Reading a nanobody interface one side chain at a time

The surface this nanobody covers combines a helical face, carrying both nonpolar and acidic side chains, with a neighboring stretch of strand, loop and helix. It belongs to a Bacillota protein known as large polyvalent protein associated domain-containing protein.

The target, possibly a single domain of that protein, reads: MTSIYYQANRSYPLTQSEQEQVAQILKECEKSYPFPERGEALRQYSYDPADPACIFSGSAKLPYPYDDDDETMEMQTEALFFLIEWLTSVRRVIPDAQWDASLEDVELIWDEENGYRLMTNEEYEDYY

The starting nanobody reads: EVQLVESGGGLVKPGGSLRLSCAASGFLGIPPYMAWFRQAPGKEREFVSAINLLGSTRYADSVKGRFTISRDNAKNSLYLQMNSLRAEDTAVYYCAALEYDPYGKARSDELVWGQGTLVTVSS

Modelled complex:
Amino acid sequence: MTSIYYQANRSYPLTQSEQEQVAQILKECEKSYPFPERGEALRQYSYDPADPACIFSGSAKLPYPYDDDDETMEMQTEALFFLIEWLTSVRRVIPDAQWDASLEDVELIWDEENGYRLMTNEEYEDYY
Amino acid sequence: EVQLVESGGGLVKPGGSLRLSCAASGFLGIPPYMAWFRQAPGKEREFVSAINLLGSTRYADSVKGRFTISRDNAKNSLYLQMNSLRAEDTAVYYCAALEYDPYGKARSDELVWGQGTLVTVSS
């Protein structure tokens, strides 16, 4: 099961405006997710008082393969880029937090102008 | 400029094995979709196997159980392990990939192709 994980850390909680905007984005993301039967759109985890600086966190699930499903490769690619684009929208609501986001254990890269992206070939070579 | 370069082809007896490699260079991001195709003399190019950046694979029925596709994202390389080779596997094998930027934009619907590597299975 392949997932995207994310969290935002900040010294003060989400404002009411931020909460409302994030909730609307997550709702539209779930409504628009192309493969809801085989994966999960962006979800928000419950607040953990043991980690008060983590003001937003969650995960999304890419479509999982069936044993005899020839379409899985295209579905996973489409879902991946869908999810990182929507995660970009969430981050732009909370731009002053410290964000961490990953595809499993591989970092997603933030570009201030264009949003989240995958590593380039050169970055991937350096990381591993 | 994006480039795919195949290697590892050669002459092998029936029942033998070969491992093909494809080195990718010049891509802006890790190709999310890479594949092997082959073309036998006098025939159309046919699909052999594909793999995405997440490791999901697909195989043509004619090679299932005998061929294994893999990739090494750190080396930006694609591989095809061919076992139990038959005369009908004789062909020029081509590496192919879809070009994406790291944001999933500016892609072409057309595959990028390598030059091919010849595999000959003969007694």

All structures and effects on binding here are computed, not measured, and each ranking reflects how a structure predictor judges the interface. Numbering is sequential along each chain and follows no antibody scheme. Each mutant makes one change to the baseline, the best binder so far, and is compared with it.

What does p.Ile30Val do in the binder's CDR1 loop? The mutant ranks about the same, so the baseline stays. Valine, one carbon shorter, keeps the backbone hydrogen bond to target Asn121 and the contact with target Tyr124. It stops packing against Asn121, apparently at little cost.

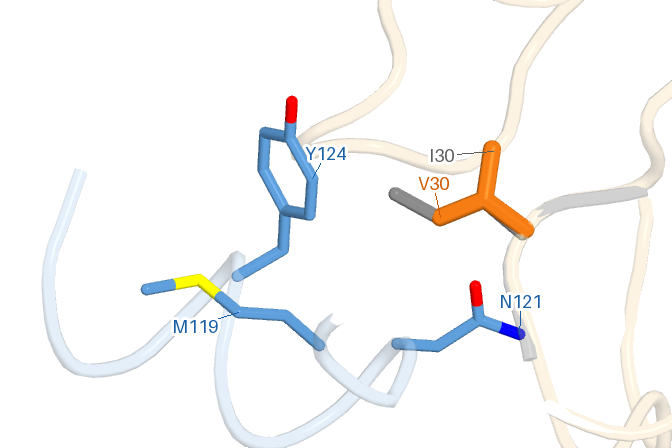
The p.Ile30Val change is shown with the old side chain in gray, the new one in orange, and target Met119, Asn121 and Tyr124 in blue. Each close-up shows one of several predicted models, with close polar atoms joined by dashes; a bond that most other predictions lack is treated as absent in the text.

How does p.Arg58Met fare in CDR2? It ranks worse. Arginine lies against target Asp70, hydrogen-bonds to its backbone and forms a salt bridge with target Glu74. Neutral methionine can supply neither polar interaction, a likely explanation, although the mutant cannot be placed reliably on the target.

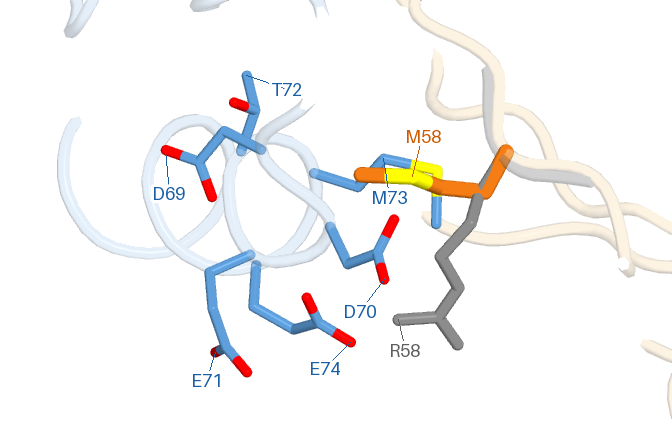
The p.Arg58Met mutant is laid onto the baseline's pose near target Asp70, Met73 and Glu74.

Does p.Leu28Thr in CDR1 make a difference? The ranking is essentially unchanged, and leucine stays. Both side chains only graze target Thr120 and Asn121, so there seems little to gain or lose.

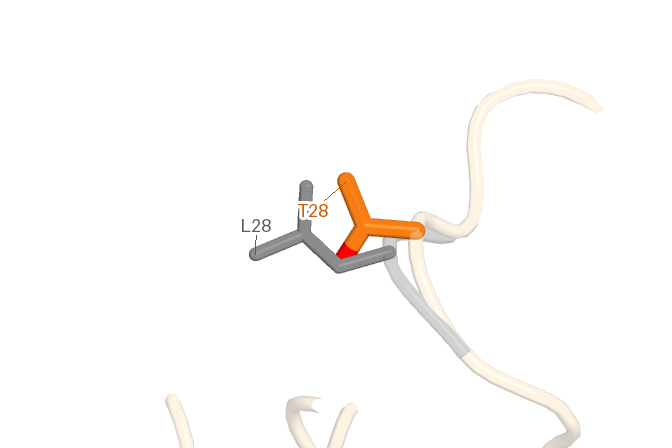
The site of p.Leu28Thr has no target residue near enough to draw.

What about an aromatic ring in CDR2, through p.Arg58Tyr? This mutant ranks worse, and its modelled pose is too uncertain to interpret. Tyrosine can donate a hydrogen bond but, like methionine, has no positive charge. Together the two results suggest that target Asp70 and Glu74 favor a positive partner.

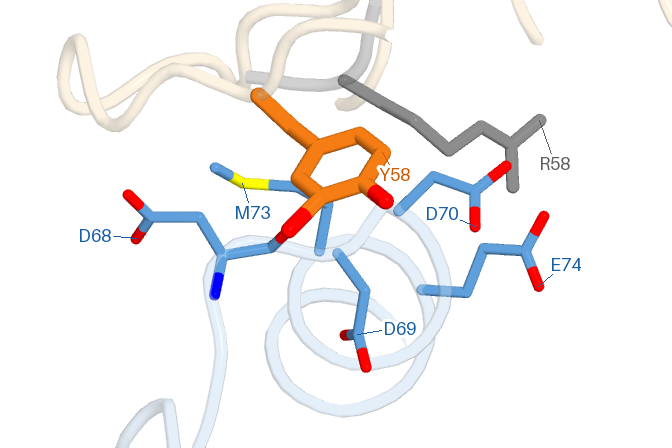
The p.Arg58Tyr change appears with target Asp70, Met73 and Glu74.

What follows from p.Leu53Glu, also in CDR2? The design ranks far worse. Leucine rests against target Leu80, one hydrocarbon side chain on another. No dependable pose emerges with glutamate, but burying a charge against that nonpolar surface would probably be costly.

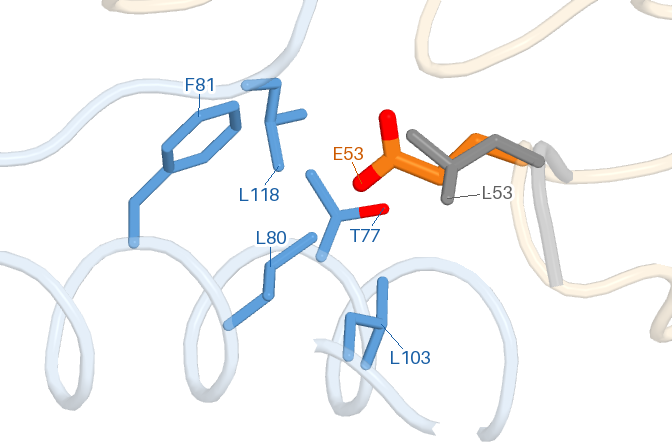
The p.Leu53Glu mutant is overlaid on the baseline's pose beside target Leu80, Phe81 and Leu103.

How does CDR1 respond to p.Pro31Ile? The mutant ranks far better and becomes the baseline. Proline makes no consistent target contact, whereas isoleucine packs against target Asn121. Binder Gly29 gains a backbone-to-backbone hydrogen bond with Asn121, and binder Ile30 trades target Tyr124 for Phe81 and Leu118, while binder Pro32 loosens from target Thr77. Removing proline's rigid ring may let the whole loop settle differently.

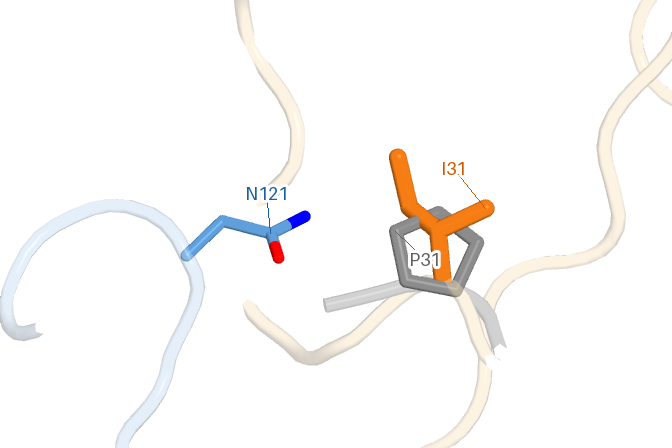
The p.Pro31Ile change is drawn beside target Asn121.

What happens when p.Asn52Asp turns a CDR2 amide into an acid? The result ranks far worse. Asparagine lies against target Met73 and hydrogen-bonds to its backbone and to target Gln76. With aspartate the pose shifts, leaving this residue just brushing target Thr2 and Gln76. Binder Leu54 finds new partners, but binder Gly29 loses its hydrogen bond. Aspartate's side chain is charged and cannot donate a hydrogen bond, which probably outweighs its similar shape.

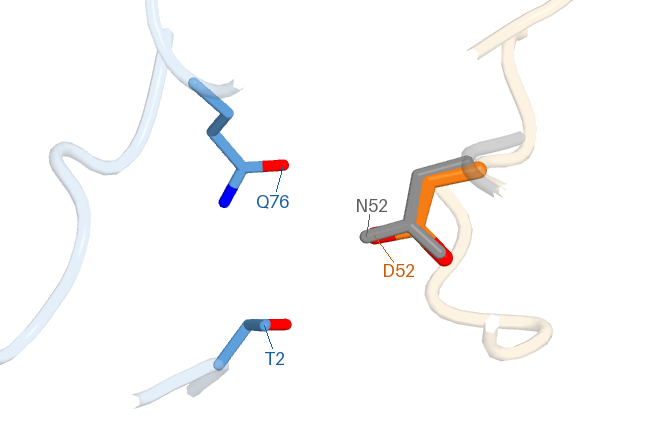
For p.Asn52Asp, the old binder is laid onto the new pose near target Thr2 and Gln76.

Where does p.Pro32Val in CDR1 land? It ranks better and is carried forward. The baseline's proline hardly reaches target Thr77, while valine packs against both Thr77 and Phe81, although binder Ile30 gives up its contact with that ring. A small, branched, nonpolar side chain appears to suit this part of the helix.

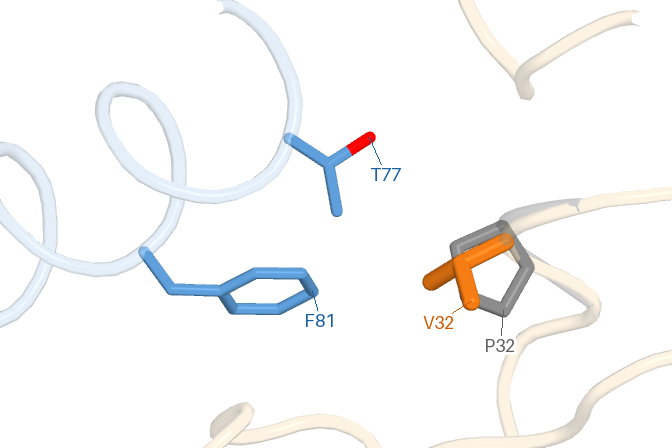
Target Thr77 and Phe81 accompany the p.Pro32Val change.

What does a smaller side chain do in CDR3, with p.Tyr100Val? Valine ranks worse. Both residues touch target Phe81, but in the mutant binder Tyr33 loses its hydrogen bond to target Thr77. A ring at binder position 100 may support the surrounding interface in a way valine cannot.

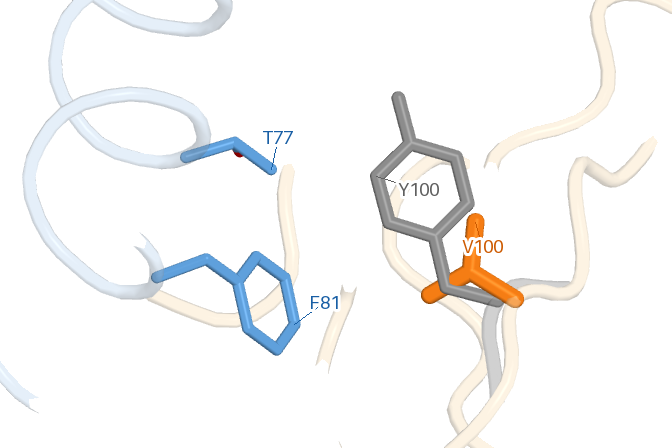
The p.Tyr100Val change is shown with target Thr77 and Phe81.

How is the added bulk of p.Ala50Val received in CDR2? The mutant ranks about level with the baseline, so alanine remains. Either residue sits against target Met73. Contacts come and go elsewhere, including a new salt bridge from binder Lys105 to target Glu85, without a clear net effect.

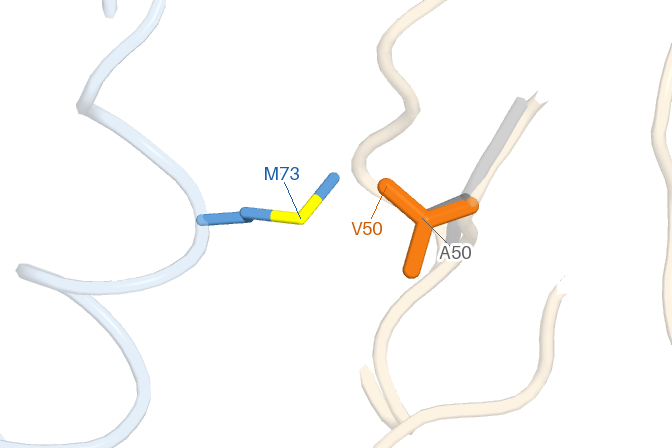
The p.Ala50Val change appears next to target Met73.

What comes of enlarging a CDR1 ring with p.Tyr33Trp? It ranks worse. Tyrosine packs against target Met73, Glu74 and Thr77 and hydrogen-bonds to Thr77, while tryptophan keeps only Met73. Binder Ile31, Leu53 and Asn73 also lose packing, though binder Asn76 gains a hydrogen bond to target Asn121. The larger ring, with no hydroxyl, seems to disturb the fit beyond its own site.

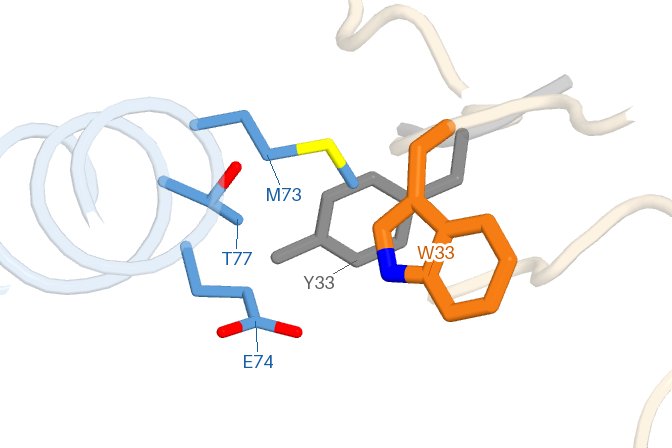
The p.Tyr33Trp change is drawn with target Met73, Glu74 and Thr77.

And if p.Tyr103Ala removes a ring from CDR3? The ranking hardly moves, and tyrosine is retained. It lies against target Asp111, Asn114, Tyr116 and Arg117, of which alanine keeps only Arg117. New contacts from binder Arg58 to target Met73 and from binder Lys105 to the backbone of target Asn114 may compensate, or the ring may contribute less than its contacts imply.

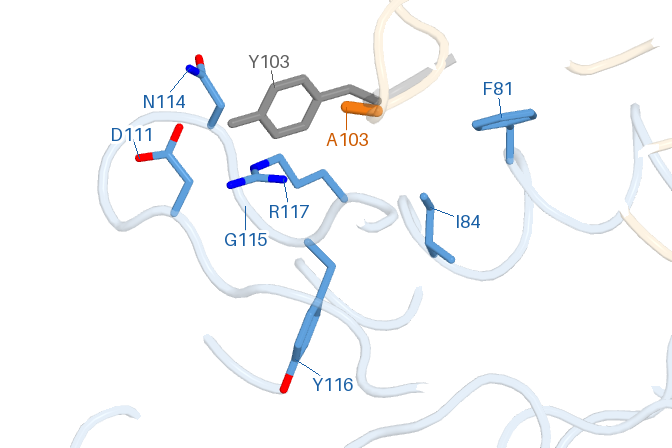
The p.Tyr103Ala change is shown near target Asp111, Asn114, Tyr116 and Arg117.

How does p.Pro102Trp, next door in CDR3, compare? Tryptophan ranks worse. It preserves proline's packing against target Arg117 and Thr120 and the backbone hydrogen bond with target Leu118. The losses lie elsewhere: binder Gly29 and Ile31 lose contacts with target Asn121, and binder Asn73 with target Tyr124. The extra bulk may nudge those parts of the interface apart.

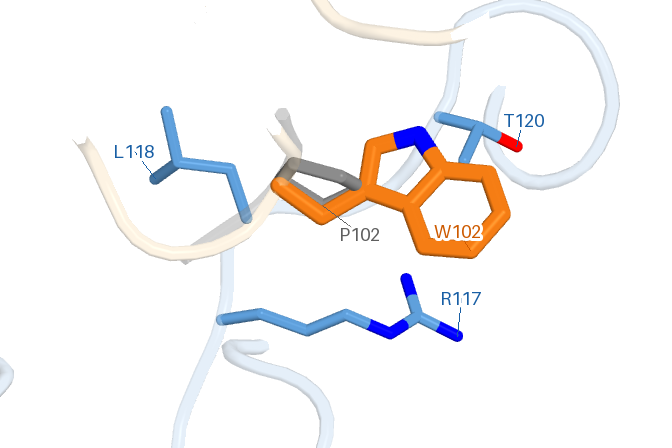
Target Arg117, Leu118 and Thr120 are drawn with p.Pro102Trp.

Does it matter if p.Tyr100Phe takes a hydroxyl from CDR3? The two designs rank about equally, leaving the baseline in place. Both rings meet target Phe81. Set beside the valine mutant, this suggests that the ring matters more than the hydroxyl.

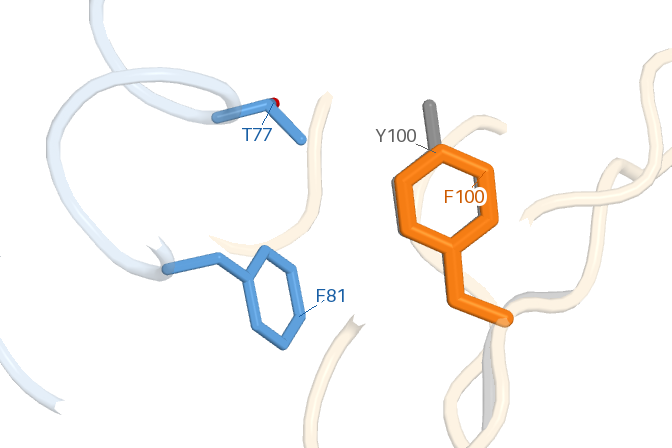
The p.Tyr100Phe change appears beside target Thr77 and Phe81.

What does a polar side chain do in CDR1, through p.Ile31Thr? This mutant ranks better and takes over as the baseline. Threonine keeps isoleucine's packing against target Asn121 and adds hydrogen bonds to it from both backbone and side chain. Binder Asn76 also bonds to that residue's backbone, binder Tyr100 reaches target Thr77, and binder Lys105 pairs with target Glu85. A hydroxyl plausibly suits the target's amide better than hydrocarbon alone.

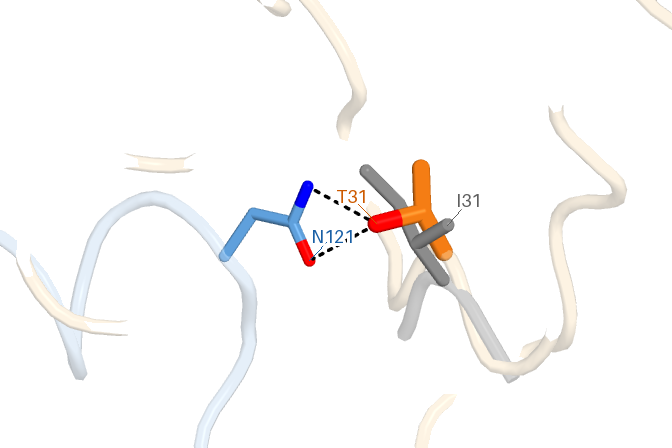
The p.Ile31Thr change is shown beside target Asn121.

What is the effect of adding a charge to CDR1 with p.Leu28Arg? The mutant ranks much the same and is not carried forward. Arginine, like leucine, only skims target Thr120, consistent with a position at the rim of the interface.

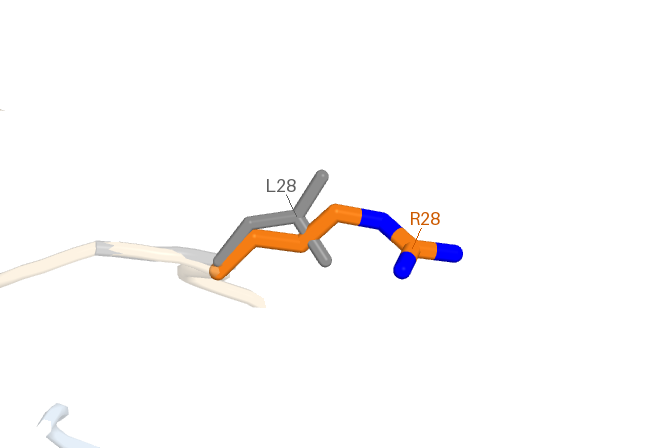
The p.Leu28Arg change is shown with no target residue within drawing range.

The best design overall carries p.Pro31Thr, reached by way of isoleucine, and p.Pro32Val. It ranks far better than the start, and its interface is predicted with confidence.

Its sequence is: EVQLVESGGGLVKPGGSLRLSCAASGFLGITVYMAWFRQAPGKEREFVSAINLLGSTRYADSVKGRFTISRDNAKNSLYLQMNSLRAEDTAVYYCAALEYDPYGKARSDELVWGQGTLVTVSS

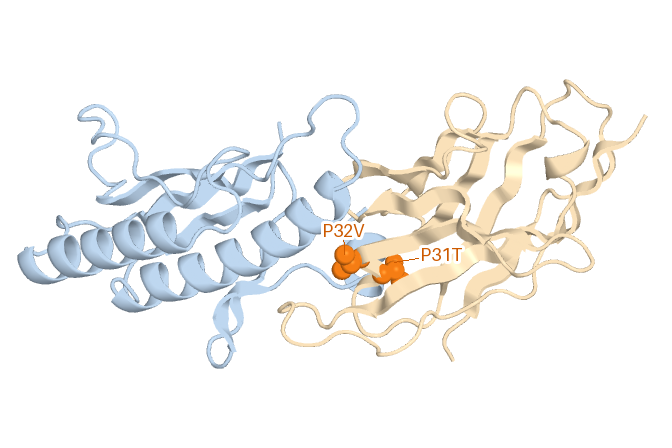
The whole final complex shows the target in pale blue and the binder in pale orange, with side chains that differ from the start as orange spheres.

What, then, does this target want from a binder? Along its helical face, the predictions favor nonpolar Val32 against target Thr77 and Phe81, Leu53 against target Leu80, and an aromatic ring at binder position 100. They also favor specific polar partners: binder Tyr33 for target Thr77, the amide of binder Asn52 for target Met73 and Gln76, and positive binder Arg58 for target Asp70 and Glu74. Beside target Asn121, they prefer a small hydrogen-bonding threonine at binder position 31.

The predictions argue against acids at binder positions 52 and 53, neutral replacements at 58, valine at 100 and tryptophan at 33 or 102. Proline is disfavored at 31 and 32, yet outranks the one alternative tried at 102. Binder positions 28, 50 and 103 tolerate the changes tried, with no clear gain in predicted binding.